Engineer: The target is the RNA polymerase-binding transcription factor CarD from Eubacteriales: MIFNVGDKIIYPVHGACVVEAVEEKEILGERKLCYILNIPQEKLHVMVPMDKAVDVGMRQIVNHEILENVLSDFNLGNTDPIILENQRWCKDINKKKFKSGDIYKGAEIIRDLTRKGQINKLGADDVNMLNNARHVFVSEIMEVKGLKEEQAVRLLDEVLNS

The starting minibinder is: SEPFDNIEWPDDAEPDDIHYFIAVDDEDVTEDEMARIGVELAEMLGDLDAPIRVSRSVDADGNRVVFVSFGSLYVAVIAPPSPEDRHQ

In silico complex, binder last:
């Protein structure tokens, strides 16, 4: 999938942002096309080589209908027992979901780790994954629905408690 | 253009190892904060259990650079010279 200047996209870790430019850069003697992303809330510019964008999980922001379906289905389904029982597999599964570029997989991370945390205190790796997955999801809610951060966080928490 | 153009990469870096460049627009950022930015990306996006290596450098224009490697992921975090390090 090719992104264009002006596209609203999800960039893993930092969340919703805009493709500001496409520039050719020389990296270690090779000329590569790169996306330039602006993340003003964090005072960052990020450059991602175009051939790596999919590998790092960049994707288009979803439309209103898809977001509503994800929210409606958010708590459906069982958490795989291996998420609860095997920390190494939990980490591996959730990292793959986080990188997948699929909003439903991001929702699964949040669902499963929230449930896990209700049983026992989460370890540091799970807290970090949950915080990052929530941050990205909240940023997408904010962008799609035109909400402020506090409103988007409250909406997510209401869905998690339903 | 300028923040990404003059990086002196570690000797073992290859073009396909390079996934991310991050330019911090805030001159007051500390190198510890720069490292945290790179490490967070590496931890979230890199291969499970790959060791993280952090090194610090300065580019030809005096910009501060923090390199983070994590399995096959290579991240460069770049910021302008610290105000304290500038000549008066």

None of these binders has been made or assayed, so all structures and effects on binding are predictions.

The first mutant is I37T, in the binder's first helix, where isoleucine only grazes the target's L44. What happens?

Analyst: It is predicted to be harmless, with no gain either, so the starting design remains the parent. Threonine finds no lasting contact, and the binder's D25 and D26 slip off the target's L44 and K43, respectively. Position 37 probably contributes little to the interface.

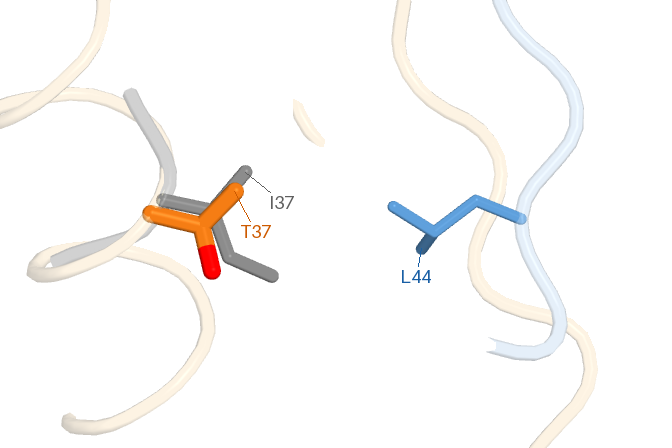
I37T beside the target's L44, with the old side chain in gray, the new one in orange and target residues in blue. These views use one predicted model apiece and draw its polar contacts as dashes; a bond that most other predictions lack is treated as absent in the text.

Engineer: F70, on the binder's third strand, just brushes the target's K95. What about F70K?

Analyst: That is a predicted gain, and it becomes the parent. Lysine makes equally little contact with K95, while the binder's D26 and L48 stop leaning on the target's K43 and R88. The contacts don't explain the improvement.

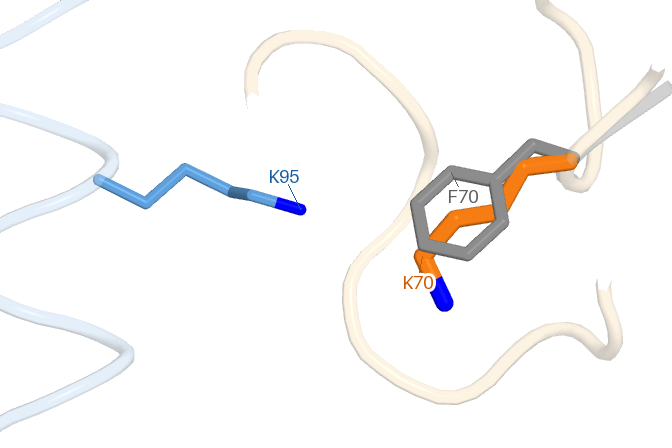
F70K beside the target's K95.

Engineer: Y20, on the binder's first strand, rests against the target's Y11 and V46. How does Y20R fare?

Analyst: It is expected to be a weaker binder, so tyrosine stays. Arginine still lies against both residues and forms hydrogen bonds to the target's Y11 and P12 backbone, while the binder's D25 loses touch with the target's L44. Placing a charge in this largely nonpolar patch may cost more than those bonds repay.

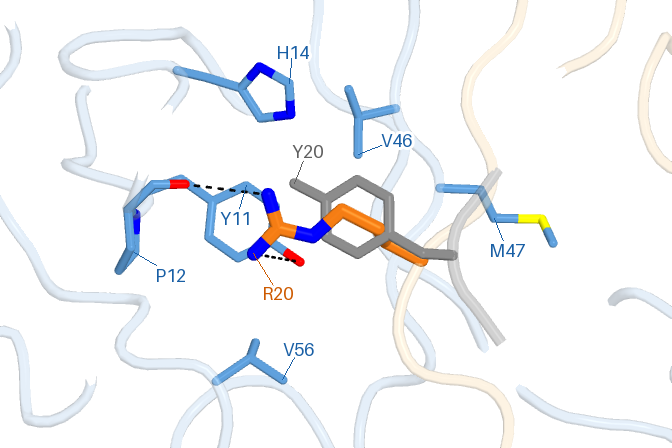
Y20R among the target's Y11, P12, V46 and M47.

Engineer: Its neighbor H19 sits against the target's I27 and L28. What does H19P do?

Analyst: Predicted binding is about level, and the parent stands. Proline touches the target's I27 and P49, while the binder's P15 comes away from the target's L28 and E30. Proline often disrupts strands, but this position may escape because it lies outside the stretch that pairs with the target's backbone.

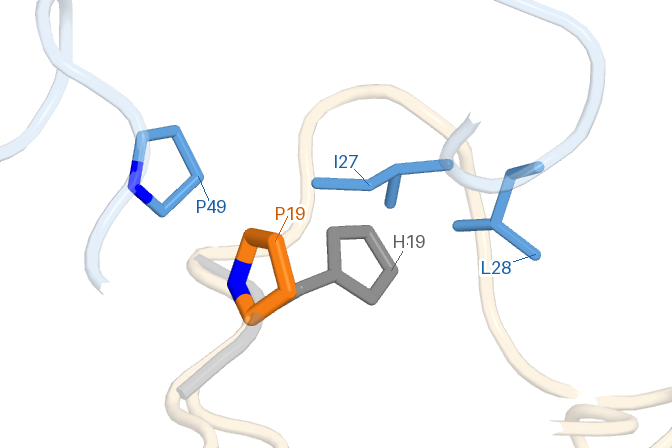
H19P with the target's I27, L28 and P49.

Engineer: D5, in the binder's opening loop, forms a salt bridge with the target's K25. And D5W?

Analyst: The substitution is predicted to be harmless, but it isn't carried forward. Tryptophan spreads over the target's K25, I36 and M47, so the added nonpolar contact plausibly just offsets the missing charge pair.

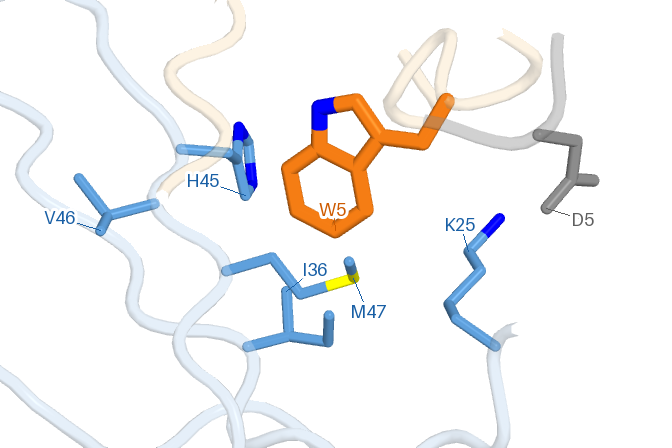
D5W with the target's K25, I36 and M47.

Engineer: On the binder's first strand, F21 contacts the target's I27 and M47, and its backbone hydrogen-bonds to that of M47. What comes of F21D?

Analyst: This mutant is predicted to bind more tightly and takes over as parent. Aspartate gives up I27 but keeps both kinds of contact with M47. The binder's S1 and Y20 gain hydrogen bonds to the target's K25 and P12, and its H19 meets the target's P49. Removing the bulky ring may let the strand settle more comfortably.

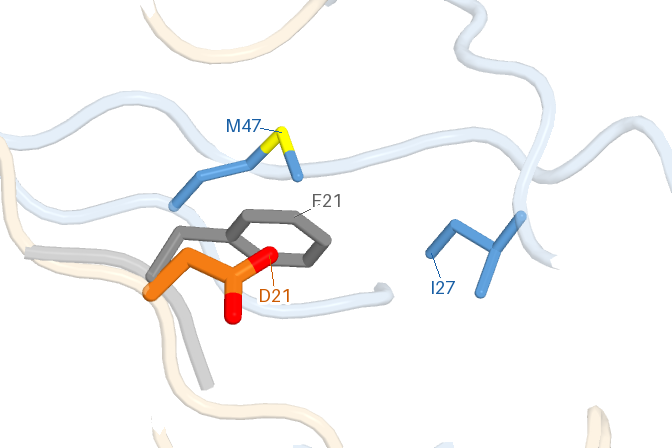
F21D beside the target's I27 and M47.

Engineer: The binder's H19 now touches the target's I27 and P49, while M44, in the binder's helix, nestles among the target's V13, F98, M129 and N132. What about H19F/M44F?

Analyst: The pair is a predicted loss and is set aside. F19 lies on the target's I27 and L28, and F44 keeps methionine's partners while adding the target's N128. The binder's Y20, however, loses its hydrogen bonds to the target's P12 and H14. Either ring might shift the fit, and neither can be blamed alone.

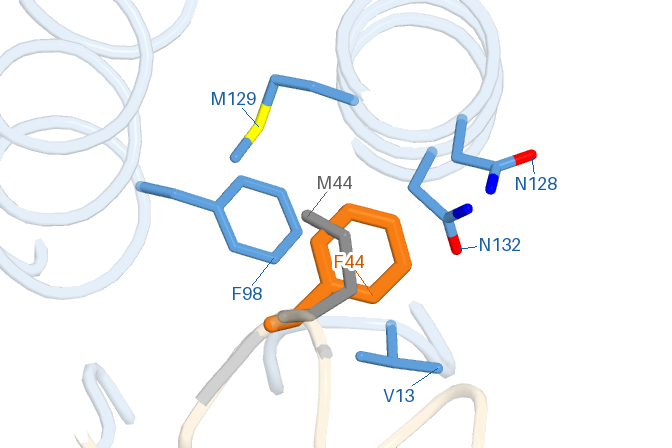
M44F among the target's V13, F98, N128, M129 and N132.

Engineer: In the parent, Y20 makes those hydrogen bonds and leans on the target's Y11, H14 and V46. How does Y20I compare?

Analyst: It is predicted to be neutral, so the parent is unchanged. Isoleucine only skims the target's Y11, V46, M47 and V56. The binder's I18 and I22 pick up the target's V56 and V46, while its F4 and H19 let go of the target's V46 and P49. Tyrosine's hydrogen bonds seem dispensable, perhaps because neighboring residues compensate.

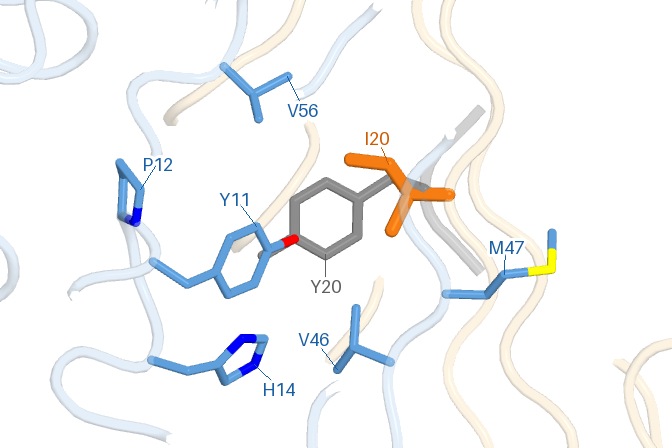
Y20I among the target's Y11, H14, V46, M47 and V56.

Engineer: D26, in the loop after the binder's first strand, lies against the target's K43. What does D26E bring?

Analyst: A poorer predicted binder, so aspartate stays. Glutamate forms a salt bridge with K43, and the binder's I18 and Y20 reach the target's V56. But Y20 loses its bonds to the target's P12 and H14, and the binder's H19 leaves the target's P49. An exposed salt bridge often earns little in water, and this one may not cover the cost of rearrangement.

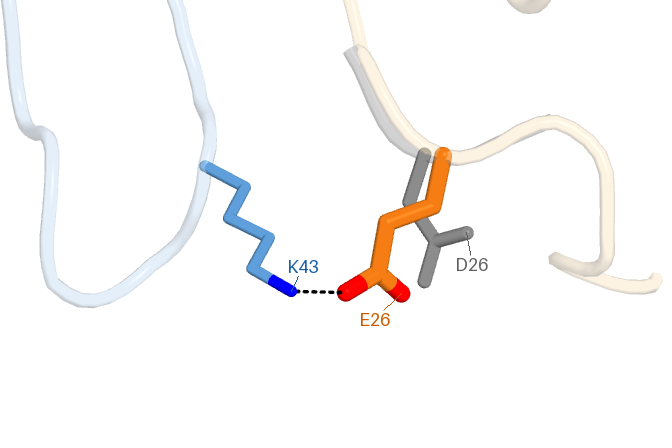
D26E beside the target's K43.

Engineer: The binder's loop residue P15 rests on the target's L28 and E30, with a backbone hydrogen bond to the target's K32. What about P15L?

Analyst: It is predicted to be harmful and is dropped. Leucine keeps those interactions and also presses against K32, but the binder's H19 and Y20 lose contacts with the target's P49, P12 and H14. Proline's rigidity may hold the loop in a useful shape.

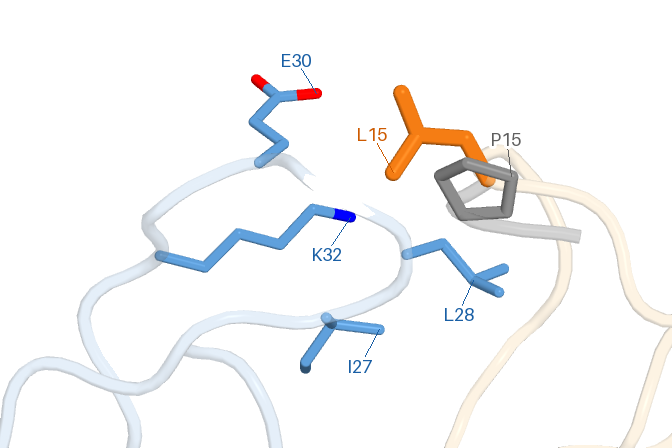
P15L with the target's I27, L28, E30 and K32.

Engineer: Next in that loop, D16 hydrogen-bonds through its backbone to the target's K52. How does D16A do?

Analyst: The mutant is predicted to bind more weakly, so D16 remains. Alanine preserves the backbone bond. The binder's Y20 shifts from the target's P12 and H14 toward Y11, V48 and V56, and the binder's H19 loses the target's P49. Aspartate pairs with the target's K32 in the starting design, so its charge probably suits the lysines here.

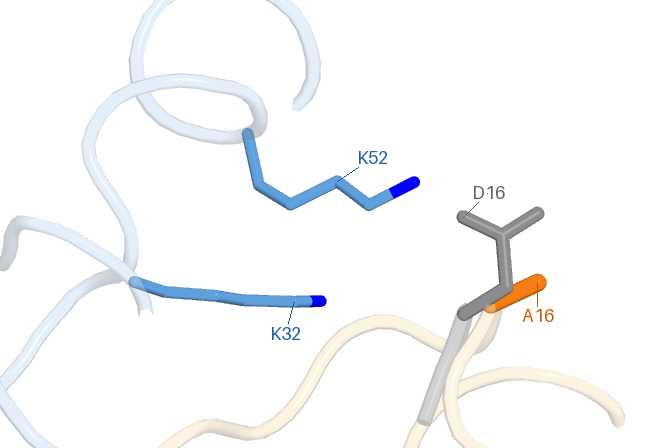
D16A with the target's K32 and K52.

Engineer: Back on the binder's strand, D21 touches the target's M47 and pairs with its backbone. What happens with D21K?

Analyst: That is a predicted loss, and the parent holds. Lysine keeps both interactions. The binder's Y20 and I22 gain the target's V48 and V46, but contacts with the target's P12, H14 and P49 fall away. Since phenylalanine also trails aspartate, this site may prefer a short side chain, though the positive charge could matter too.

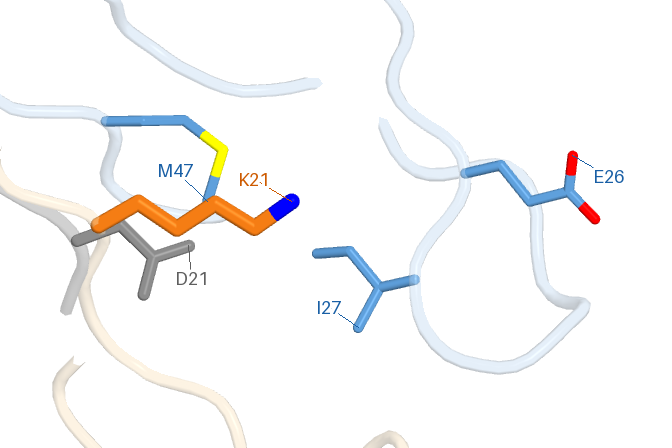
D21K near the target's E26, I27 and M47.

Engineer: L48, in the loop after the binder's helix, lies along the target's K91 and D92. And L48D?

Analyst: It is expected to be a weaker binder, so leucine is retained. Aspartate forms a salt bridge with the target's K95 but sits near the negative D92, and the binder's H19 and Y20 again shed contacts. Repulsion and the loss of nonpolar contact likely outweigh the new bridge.

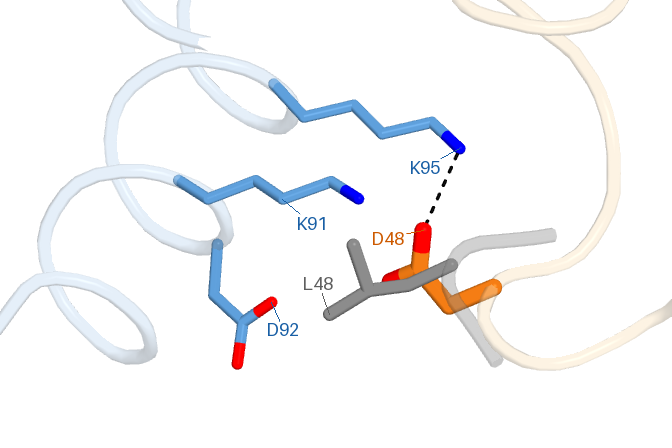
L48D with the target's K91, D92 and K95.

Engineer: The parent's Y20 engages the target's Y11, P12, H14 and V46, and its D21 meets the target's M47. What does Y20I/D21G give?

Analyst: A better predicted binder, which becomes the parent. Isoleucine makes only glancing contacts, and glycine keeps just the backbone bond to M47. The binder's F4 and I18 gain the target's K25 and V56, and its H19 trades the target's P49 for L28. Because Y20I alone is neutral, the gain points to glycine, at least alongside I20. Less bulk may ease the pairing of the strands.

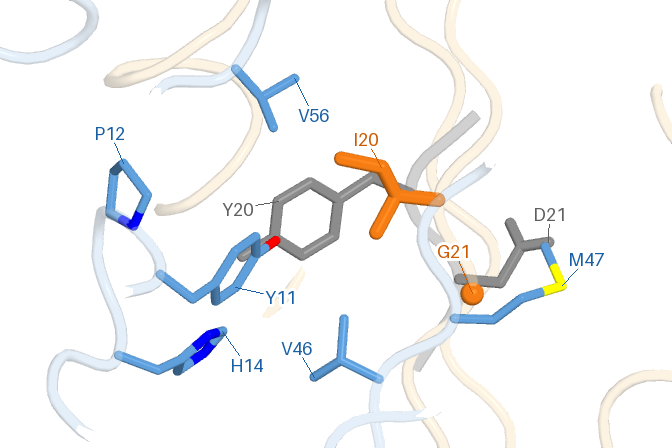
Y20I/D21G among the target's Y11, H14, V46, M47 and V56.

Engineer: G21 now has only that backbone bond, and E40, in the binder's helix, hydrogen-bonds to the target's N132. What about G21A/E40N?

Analyst: Together they are predicted to be harmless, without displacing the parent. Alanine adds contact with the target's M47, and asparagine bonds to both N128 and N132 on the target. The binder's I22 gains the target's V46, while its H19 loses the target's L28. A methyl group and a neutral amide both seem acceptable, although opposing effects could cancel.

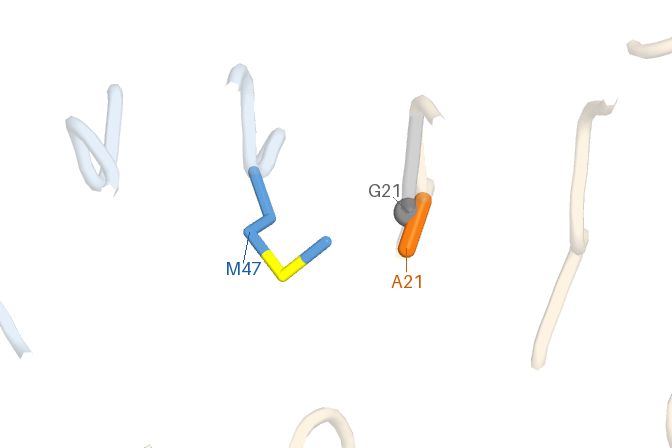
G21A beside the target's M47.

Engineer: The binder's loop residue D25 lies against the target's K43, pairs with its backbone and hydrogen-bonds to the target's H45. With G21 still bonded to the target's M47, how does G21A/D25N compare?

Analyst: Predicted binding hardly moves, so neither substitution is kept. Alanine again touches M47, with the same shifts at the binder's I22 and H19. Asparagine retains aspartate's interactions and adds a hydrogen bond to the K43 backbone. Hydrogen bonding may matter more than charge here, though D25N isn't seen alone.

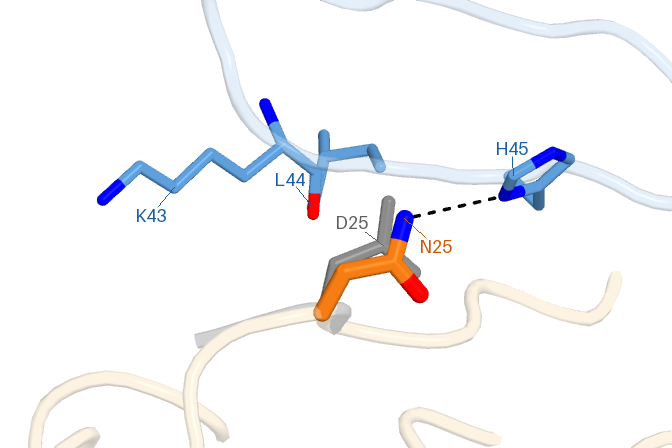
D25N with the target's K43, L44 and H45.

Engineer: Which design comes out best overall?

Analyst: The one carrying Y20I/F21G/F70K relative to the start. It is a far better predicted binder than the starting design, and its interface is modelled with confidence: SEPFDNIEWPDDAEPDDIHIGIAVDDEDVTEDEMARIGVELAEMLGDLDAPIRVSRSVDADGNRVVFVSKGSLYVAVIAPPSPEDRHQ

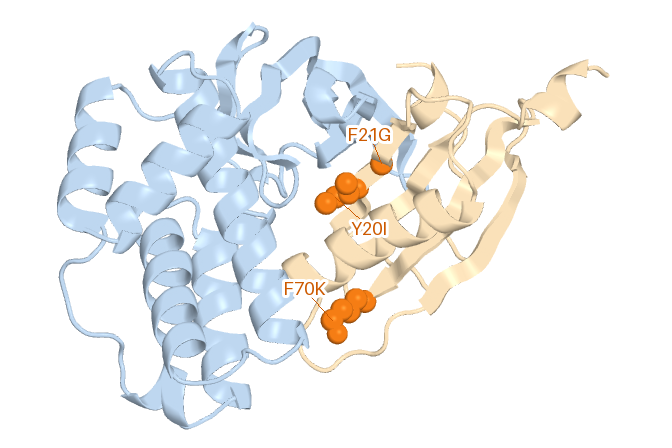
The final complex, with the target in pale blue, the binder in pale orange and side chains that differ from the start as orange spheres.

Engineer: So what does this target want from a binder?

Analyst: The predictions favor backbone pairing from binder positions 21, 23 and 25 to the target's M47, H45 and K43. Position 21 does best small, as glycine or probably alanine, and position 20 accepts tyrosine or isoleucine. Nonpolar side chains flank this pairing, with the binder's F4 on the target's I36 and M47, I18 on the target's V56, and I22 and V24 on the target's L44.

The binder's helix lays L41, M44 and L45 over the patch around the target's V13 and F98, though none of these is varied alone. In the binder's loops, the predictions prefer proline at 15, aspartate at 16 and 26, and leucine at 48. Lysine is favored at 70 for reasons that remain unclear.

They argue against phenylalanine or lysine at 21, arginine at 20, the pair H19F/M44F, and an acid at 48 beside the target's D92. An added salt bridge or hydrogen bond is not enough for a predicted gain, and leaving room for the paired strands appears to matter more.